Student: The target is a BLUF domain-containing protein from Brevundimonas sp.

Target sequence: MTDLLRTVFVCKTAAAVGATTLSVAQILGASDRNNRRDHLTSIMLFHAGQVLQAVEGQRGDLDRLLTRLREDGRIQTLKVLATTPIPHRRFAAPAALCGLSDASVARRLDGRALDDLTAAEAEDMLASCIVAPAEAA

Starting minibinder: SEEEERKEEEEVEEEIKEMDEEEREDVVNGLRRIVFFVVRNKDNVSEFRKKEAKRALRILKIFDKLYGFDDDEIEELKEEFEKLE

The predicted pose of the binder on its target:
């Protein structure tokens, strides 16, 4: 029996990482390569030097991902908010960019950082990435 | 400013030169995805995302200048993005 999980977590990156187009591209490209290899699907939201992610796959593949991230010198901290069994994948791509604008994210955060979110709040924010790709800033 | 953009491009170029082949491949793929997101969603993206895609295309031009790559997908994405501008 194959059991899919979704892990929601926040990474705090080194000061320059995640703040520039080049650093975002590096993270997206590396994630796409590694997640495709490991049969993971994910969505990523970059905000204020942090990256909120939801990643879906088998337990062993998710464990390997988290181990790799903890060893990554570009990542200062990693905070897992939830790991939940799921009946099917919600995300189609190995690494997808969240479509929410910085203004929409900031409004939902109401002065907090991404790593201040509860698991329920983080999941709600990531769900908004999916249903509103056309939403203007 | 034009001067600020020139300094940023010089810094990006130097950073690219320090990458190994795997890092370069990852970055090019990531830049492609940034542009693809905007092209795929057309007028349903914010101006922030359009500006990010424009910057991604400028960085891809630097990669081509330094290493020369032949990627029909990137050229097609560039053409489609320019239609949105």

Tutor: Every structure here, and every gain, loss or tie in binding, is computed rather than measured.

Student: Binder Glu22 touches target Arg33, and binder Asn44 touches target Ala134. Should I expect Glu22→Lys/Asn44→Glu to leave binding intact, or change it?

Tutor: Leave it intact, by prediction. Lys22 still meets that arginine despite their like charges, and Glu44 touches target Val131 instead. The starting design remains the template, the best so far, on which each mutant is built.

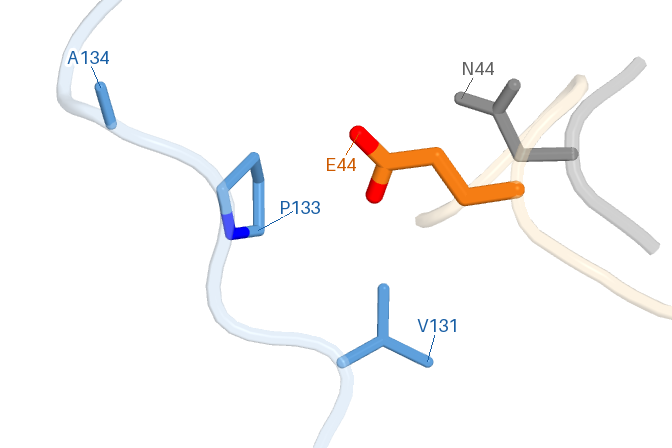
Asn44→Glu near target Val131 and Ala134, with the old side chain gray, the new orange and target residues blue. Only one of the repeated predictions is pictured each time, with dashes for its possible hydrogen bonds; some don't hold up in repeat predictions, and the text doesn't count them.

Student: Binder Phe37 touches target Gly99, Glu52 grazes target Thr21 and Val24, and Phe36 and Arg40 lack steady contacts. Judge Phe36→Arg/Phe37→Leu/Arg40→Phe/Glu52→Asp: does binding drop?

Tutor: No, predicted binding climbs, and this becomes the template. Leu37 nestles against target Leu97, Gly99 and Val131, and Phe40 against Ala132 and Pro133. Arg36 hydrogen-bonds to the backbone of target Pro133 and salt-bridges Glu135. Fuller coverage of these largely nonpolar loops probably helps, though no substitution is isolated.

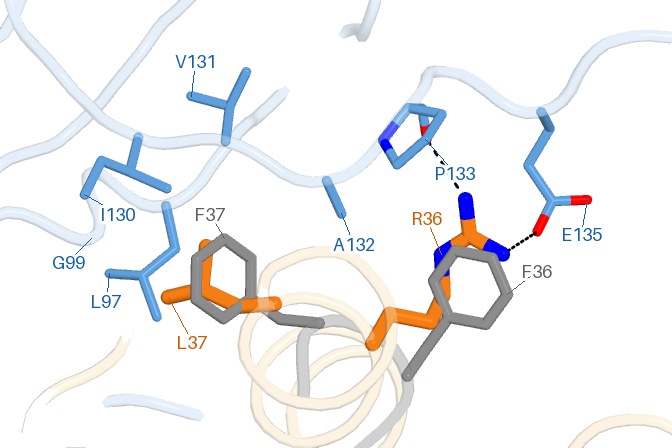
Phe37→Leu and Phe36→Arg with target Leu97, Val131, Pro133 and Glu135.

Student: Binder Phe40 has that loop contact, and Arg49 hydrogen-bonds to target Leu100's backbone. Does Phe40→Glu/Arg49→Gln show enhanced affinity over the template?

Tutor: No, predicted affinity is comparable. Glu40 still touches target Pro133, while Gln49 only skims the loop around Leu100. Neither the ring nor that hydrogen bond seems essential.

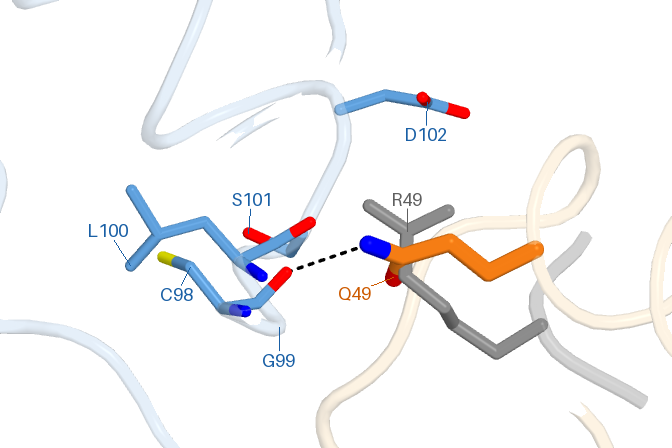
Arg49→Gln beside target Cys98 through Asp102.

Student: Binder Leu37 touches target Leu97, Gly99 and Val131, Arg49 bonds to Leu100, Glu73 lies near target Glu135, and Glu9 has no steady partner. Does Glu9→Arg/Leu37→Phe/Arg49→Gln/Glu73→Val outperform the template?

Tutor: No, it is predicted to underperform. Phe37 gains target Cys98 but loses Val131, and binder Arg36 and Asn41 lose their hydrogen bonds to the target's backbone. Gln49 was tolerated before, so I suspect the ring fits less well than leucine.

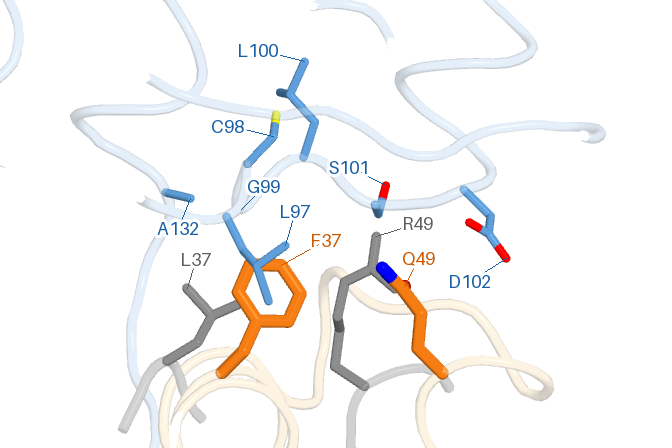
Leu37→Phe and Arg49→Gln beside target Leu97 through Asp102.

Student: Binder Leu31 touches target Ala25, and Leu37 spans the two target loops. Characterise the effect of Leu31→Tyr/Leu37→Glu.

Tutor: Very unfavourable: modelled binding suffers badly. Glu37 keeps only target Leu97, and a charge is probably costly in that greasy patch. Tyr31 reaches target Thr21 and Leu22 too, but its bulk may share the blame.

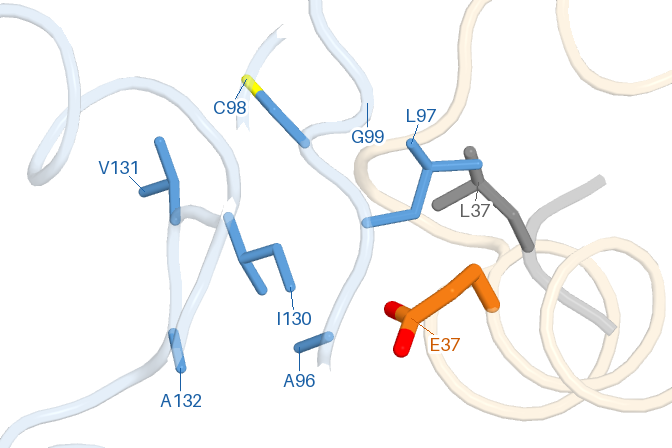
Leu37→Glu with target Leu97, Gly99 and Val131.

Student: Binder Asn29 hydrogen-bonds to target Asp32, and Ile59 rests against target Thr21 and Leu22. Is it true that Asn29→Tyr/Ile59→Tyr would leave binding unaffected?

Tutor: Yes, essentially unaffected in the prediction. Each tyrosine keeps its predecessor's partners, suggesting room for rings there, though binder Arg33 loses its salt bridge to target Asp32.

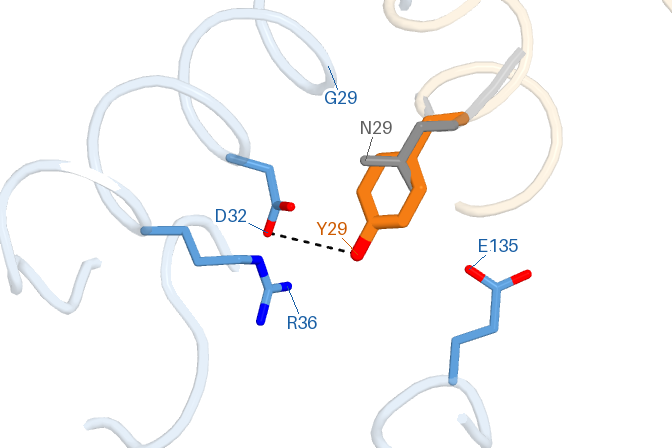
Asn29→Tyr beside target Asp32.

Student: Binder Arg36 holds target Pro133 and Glu135, and Arg49 holds Leu100. Should I expect Arg36→Leu/Arg49→Gln to change binding?

Tutor: It should stay intact, the predictions say. Leu36 makes only glancing contact, while Gln49 hydrogen-bonds to target Gly99's backbone and touches Ser101. Arg36's salt bridge looks dispensable, perhaps because water competes for exposed charges.

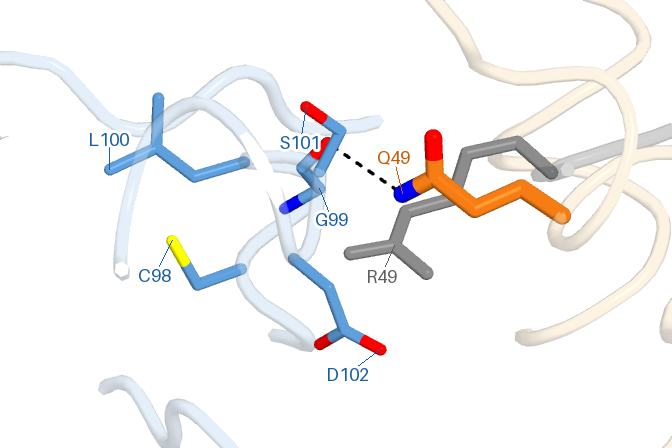
Arg49→Gln with target Gly99, Leu100 and Ser101.

Student: Binder Glu22 salt-bridges target Arg33, Glu23 hydrogen-bonds to Gln26, Gly30 grazes target Ala25, Leu28 and Gly29, and Leu37 spans the loops. Judge Glu22→Gln/Glu23→Asp/Gly30→His/Leu37→Met: does binding drop?

Tutor: Yes, predicted binding drops steeply, and the binder shifts position. His30 presses against the target helix, Gln22 loses the salt bridge, and Asp23 and Met37 have no steady partners. Histidine may be wedging apart helices that glycine lets lie close.

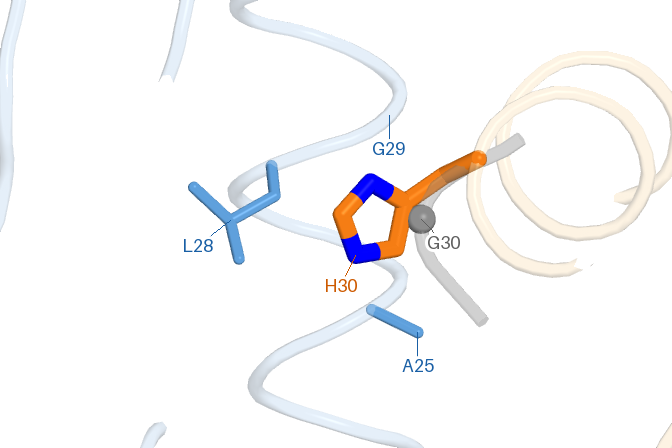
Gly30→His facing target Ala25, Leu28 and Gly29.

Student: Binder Met19 touches target Leu22, and Phe40 touches Ala132 and Pro133. Binder Arg33 salt-bridges target Asp32 near target Arg36, and Glu73 sits near Glu135. Does Met19→Leu/Arg33→Lys/Phe40→Tyr/Glu73→His show enhanced affinity?

Tutor: No, computed affinity is comparable. Lys33 keeps the salt bridge and adds target Leu28 and Ala95, Tyr40 copies phenylalanine's contacts, and Leu19 and His73 touch little. The similar chemistry at 33 and 40 may explain the tie.

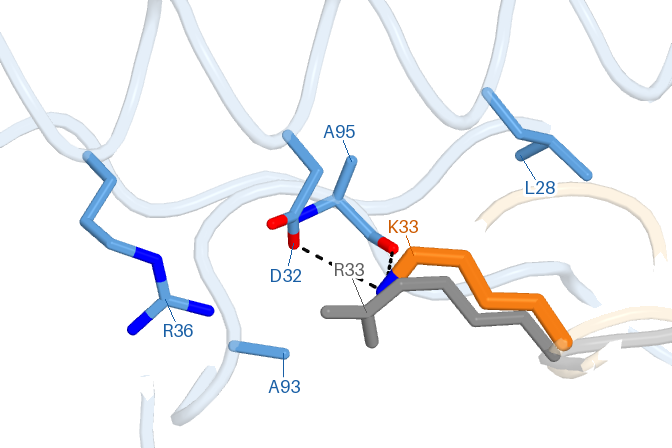
Arg33→Lys with target Leu28, Asp32 and Ala95.

Student: Binder Gly30 lies close to the target helix, and Ile34 touches its Ala25. Does Gly30→Asp/Ile34→Val outperform the template?

Tutor: No, it is predicted to underperform severely, with no reliable bound arrangement to read contacts from. As with histidine, I infer that position 30 lacks room for a sizeable side chain, though shortening Ile34 could contribute.

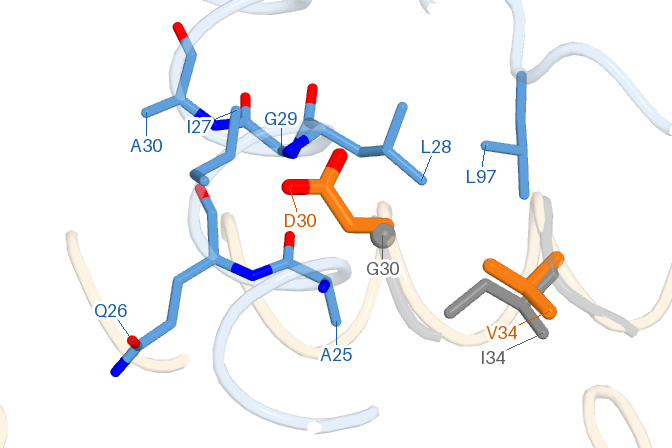
Gly30→Asp/Ile34→Val laid onto the template's pose, near target Ala25, Leu28 and Gly29.

Student: Binder Glu22 and Asp26 salt-bridge target Arg33, while binder Arg36 and Arg49 bond to the target loops. Characterise the effect of Glu22→Val/Asp26→Tyr/Arg36→Tyr/Arg49→Leu.

Tutor: Unfavourable: predicted binding suffers. Tyr26 lies against target Gln26, Gly29 and Ala30, but those salt bridges and hydrogen bonds all go. Both binder arginines were replaceable earlier, so leaving target Arg33 without an acid is the likelier cost.

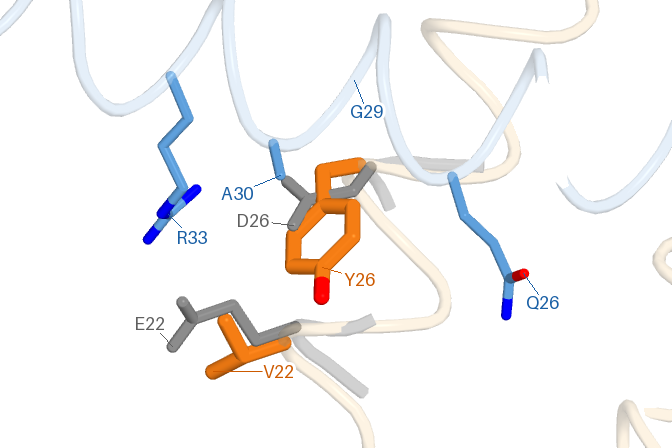
Asp26→Tyr and Glu22→Val near target Gly29, Ala30 and Arg33.

Student: Binder Glu15 touches target Leu22, and Ala56 brushes target Thr21. Is it true that Glu15→Lys/Ala56→Asp would leave binding unaffected?

Tutor: No, modelled binding would drop sharply. The new residues keep those contacts, which therefore explain little. Binder Arg55 and Ile59 do lose target Thr21, so Asp56 may disturb how their helix sits.

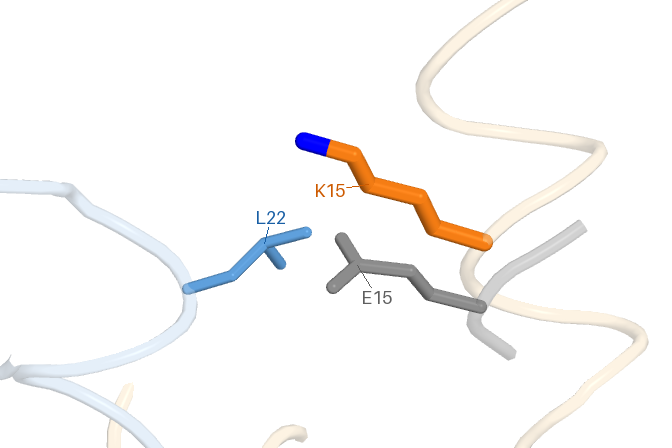
Glu15→Lys beside target Leu22.

Student: Binder Val12 skims target Leu22, and binder Arg33 pairs with target Asp32 near target Arg36. Should I expect Val12→Asn/Arg33→Met to change binding?

Tutor: Yes, for the better by prediction, and this becomes the template. Asn12 settles against target Leu22, Met33 lies along Leu28 and Asp32, and binder Asp52 and Arg55 hydrogen-bond to target Thr21. Methionine plausibly offers nonpolar contact without the charge near target Arg36 that lysine retained, but Asn12 may contribute too.

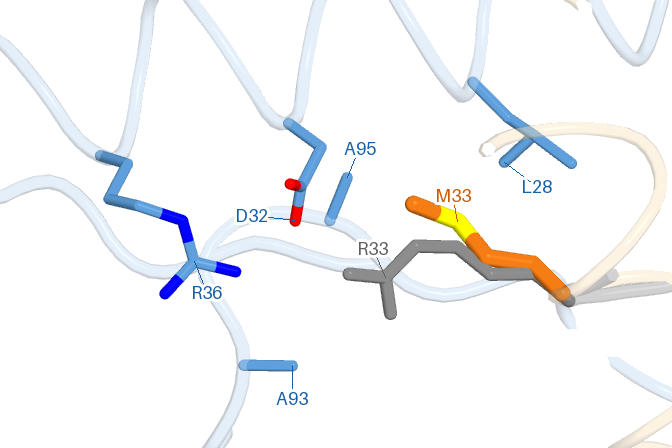
Arg33→Met with target Leu28, Asp32 and Arg36.

Student: Binder Leu37 now also touches target Ile130, Phe48 grazes Asp102, Arg49 bonds to Cys98's backbone, and Ile59 touches Thr21 and Leu22. Judge Leu37→Ile/Phe48→Trp/Arg49→Ile/Ile59→Val: does binding drop?

Tutor: Yes, it is predicted to drop. Ile37 misses target Ile130, Trp48 finds no steady partner, Ile49 touches Gly99 without a hydrogen bond, and Val59 hardly reaches Leu22. Several small losses probably add up.

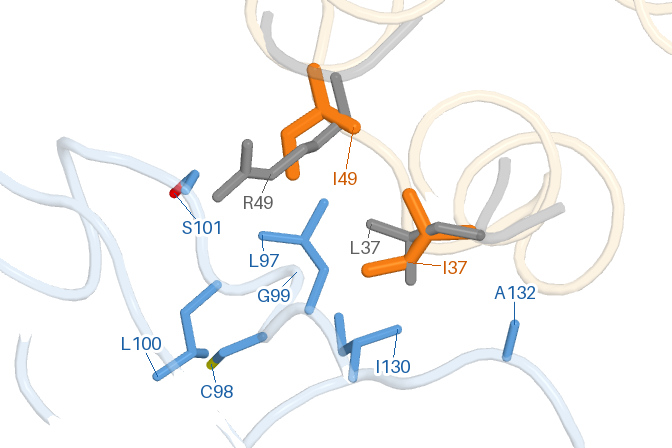
Leu37→Ile and Arg49→Ile with target Leu97, Cys98, Gly99 and Ile130.

Student: Binder Glu22 now just touches target Arg33, and Lys42 has no steady contact. Does Glu22→Gln/Lys42→Pro show enhanced affinity?

Tutor: No, predicted affinity is comparable. Gln22 keeps the contact, and Pro42 sits in a loop without a partner. Position 22 apparently needs no charge while binder Asp26 remains.

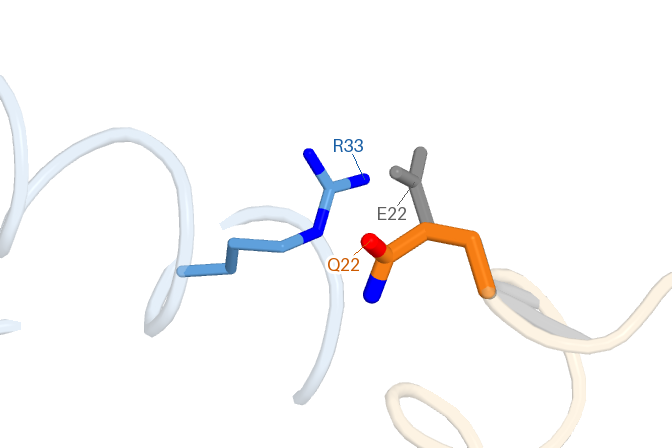
Glu22→Gln beside target Arg33.

Student: Binder Asp26 salt-bridges target Arg33, which Glu22 also touches, while Ile16 and Val45 graze target Leu22 and Ile130 respectively. Does Ile16→Pro/Glu22→Asp/Asp26→Ala/Val45→Asn outperform the template?

Tutor: No, it falls far behind in the prediction. Ala26 keeps only target Gly29, and although Asp22 forms a backbone hydrogen bond with target Arg33, the salt bridge is gone. Proline may also distort the first helix, since binder Glu15 and Met19 lose target Leu22.

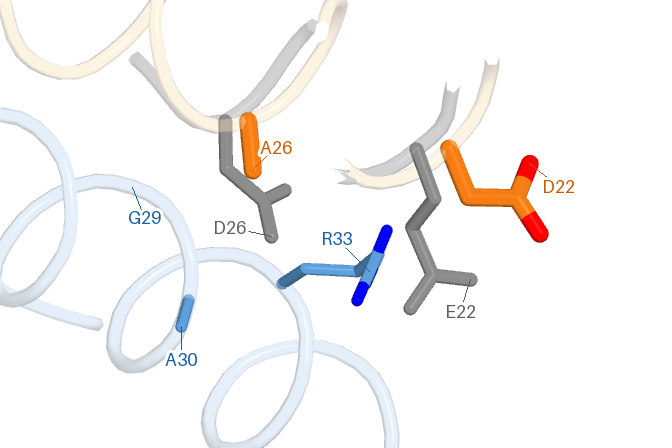
Asp26→Ala and Glu22→Asp near target Gly29 and Arg33.

Student: Which design comes out best, and what does this target want?

Tutor: The best carries Phe36→Arg/Phe37→Leu/Arg40→Phe/Glu52→Asp and Val12→Asn/Arg33→Met. It is predicted to bind far better than the start, with a confidently modelled interface.

Final sequence: SEEEERKEEEENEEEIKEMDEEEREDVVNGLRMIVRLVVFNKDNVSEFRKKDAKRALRILKIFDKLYGFDDDEIEELKEEFEKLE

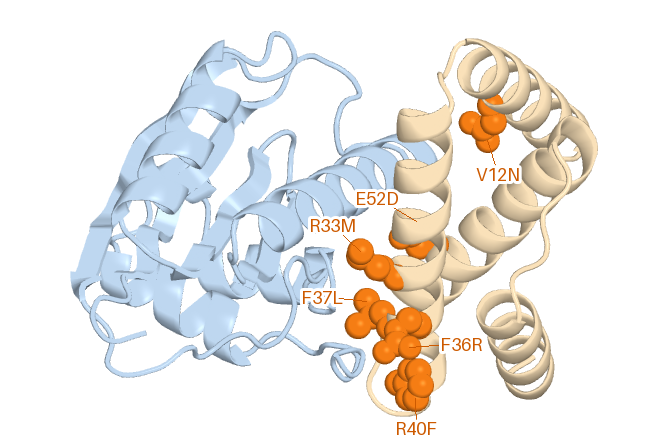
The final complex, target pale blue and binder pale orange, with side chains that differ from the start as orange spheres.

Tutor: The predictions favour a binder helix lying close along the target's, with glycine at 30 and nonpolar Met33 and Ile34 against target Leu28. They favour leucine at 37 between the target loops carrying Leu97 and Val131, and aspartate at 26 facing target Arg33. Around target Thr21 and Leu22, they favour hydrogen bonds from binder Asp52 and Arg55, and a side chain larger than valine at 59. Binder positions 22, 29, 36, 40 and 49 tolerate some change. They count against bulk or charge at 30, acids at 37 or 56, and proline in the first helix, though each was seen only alongside other substitutions.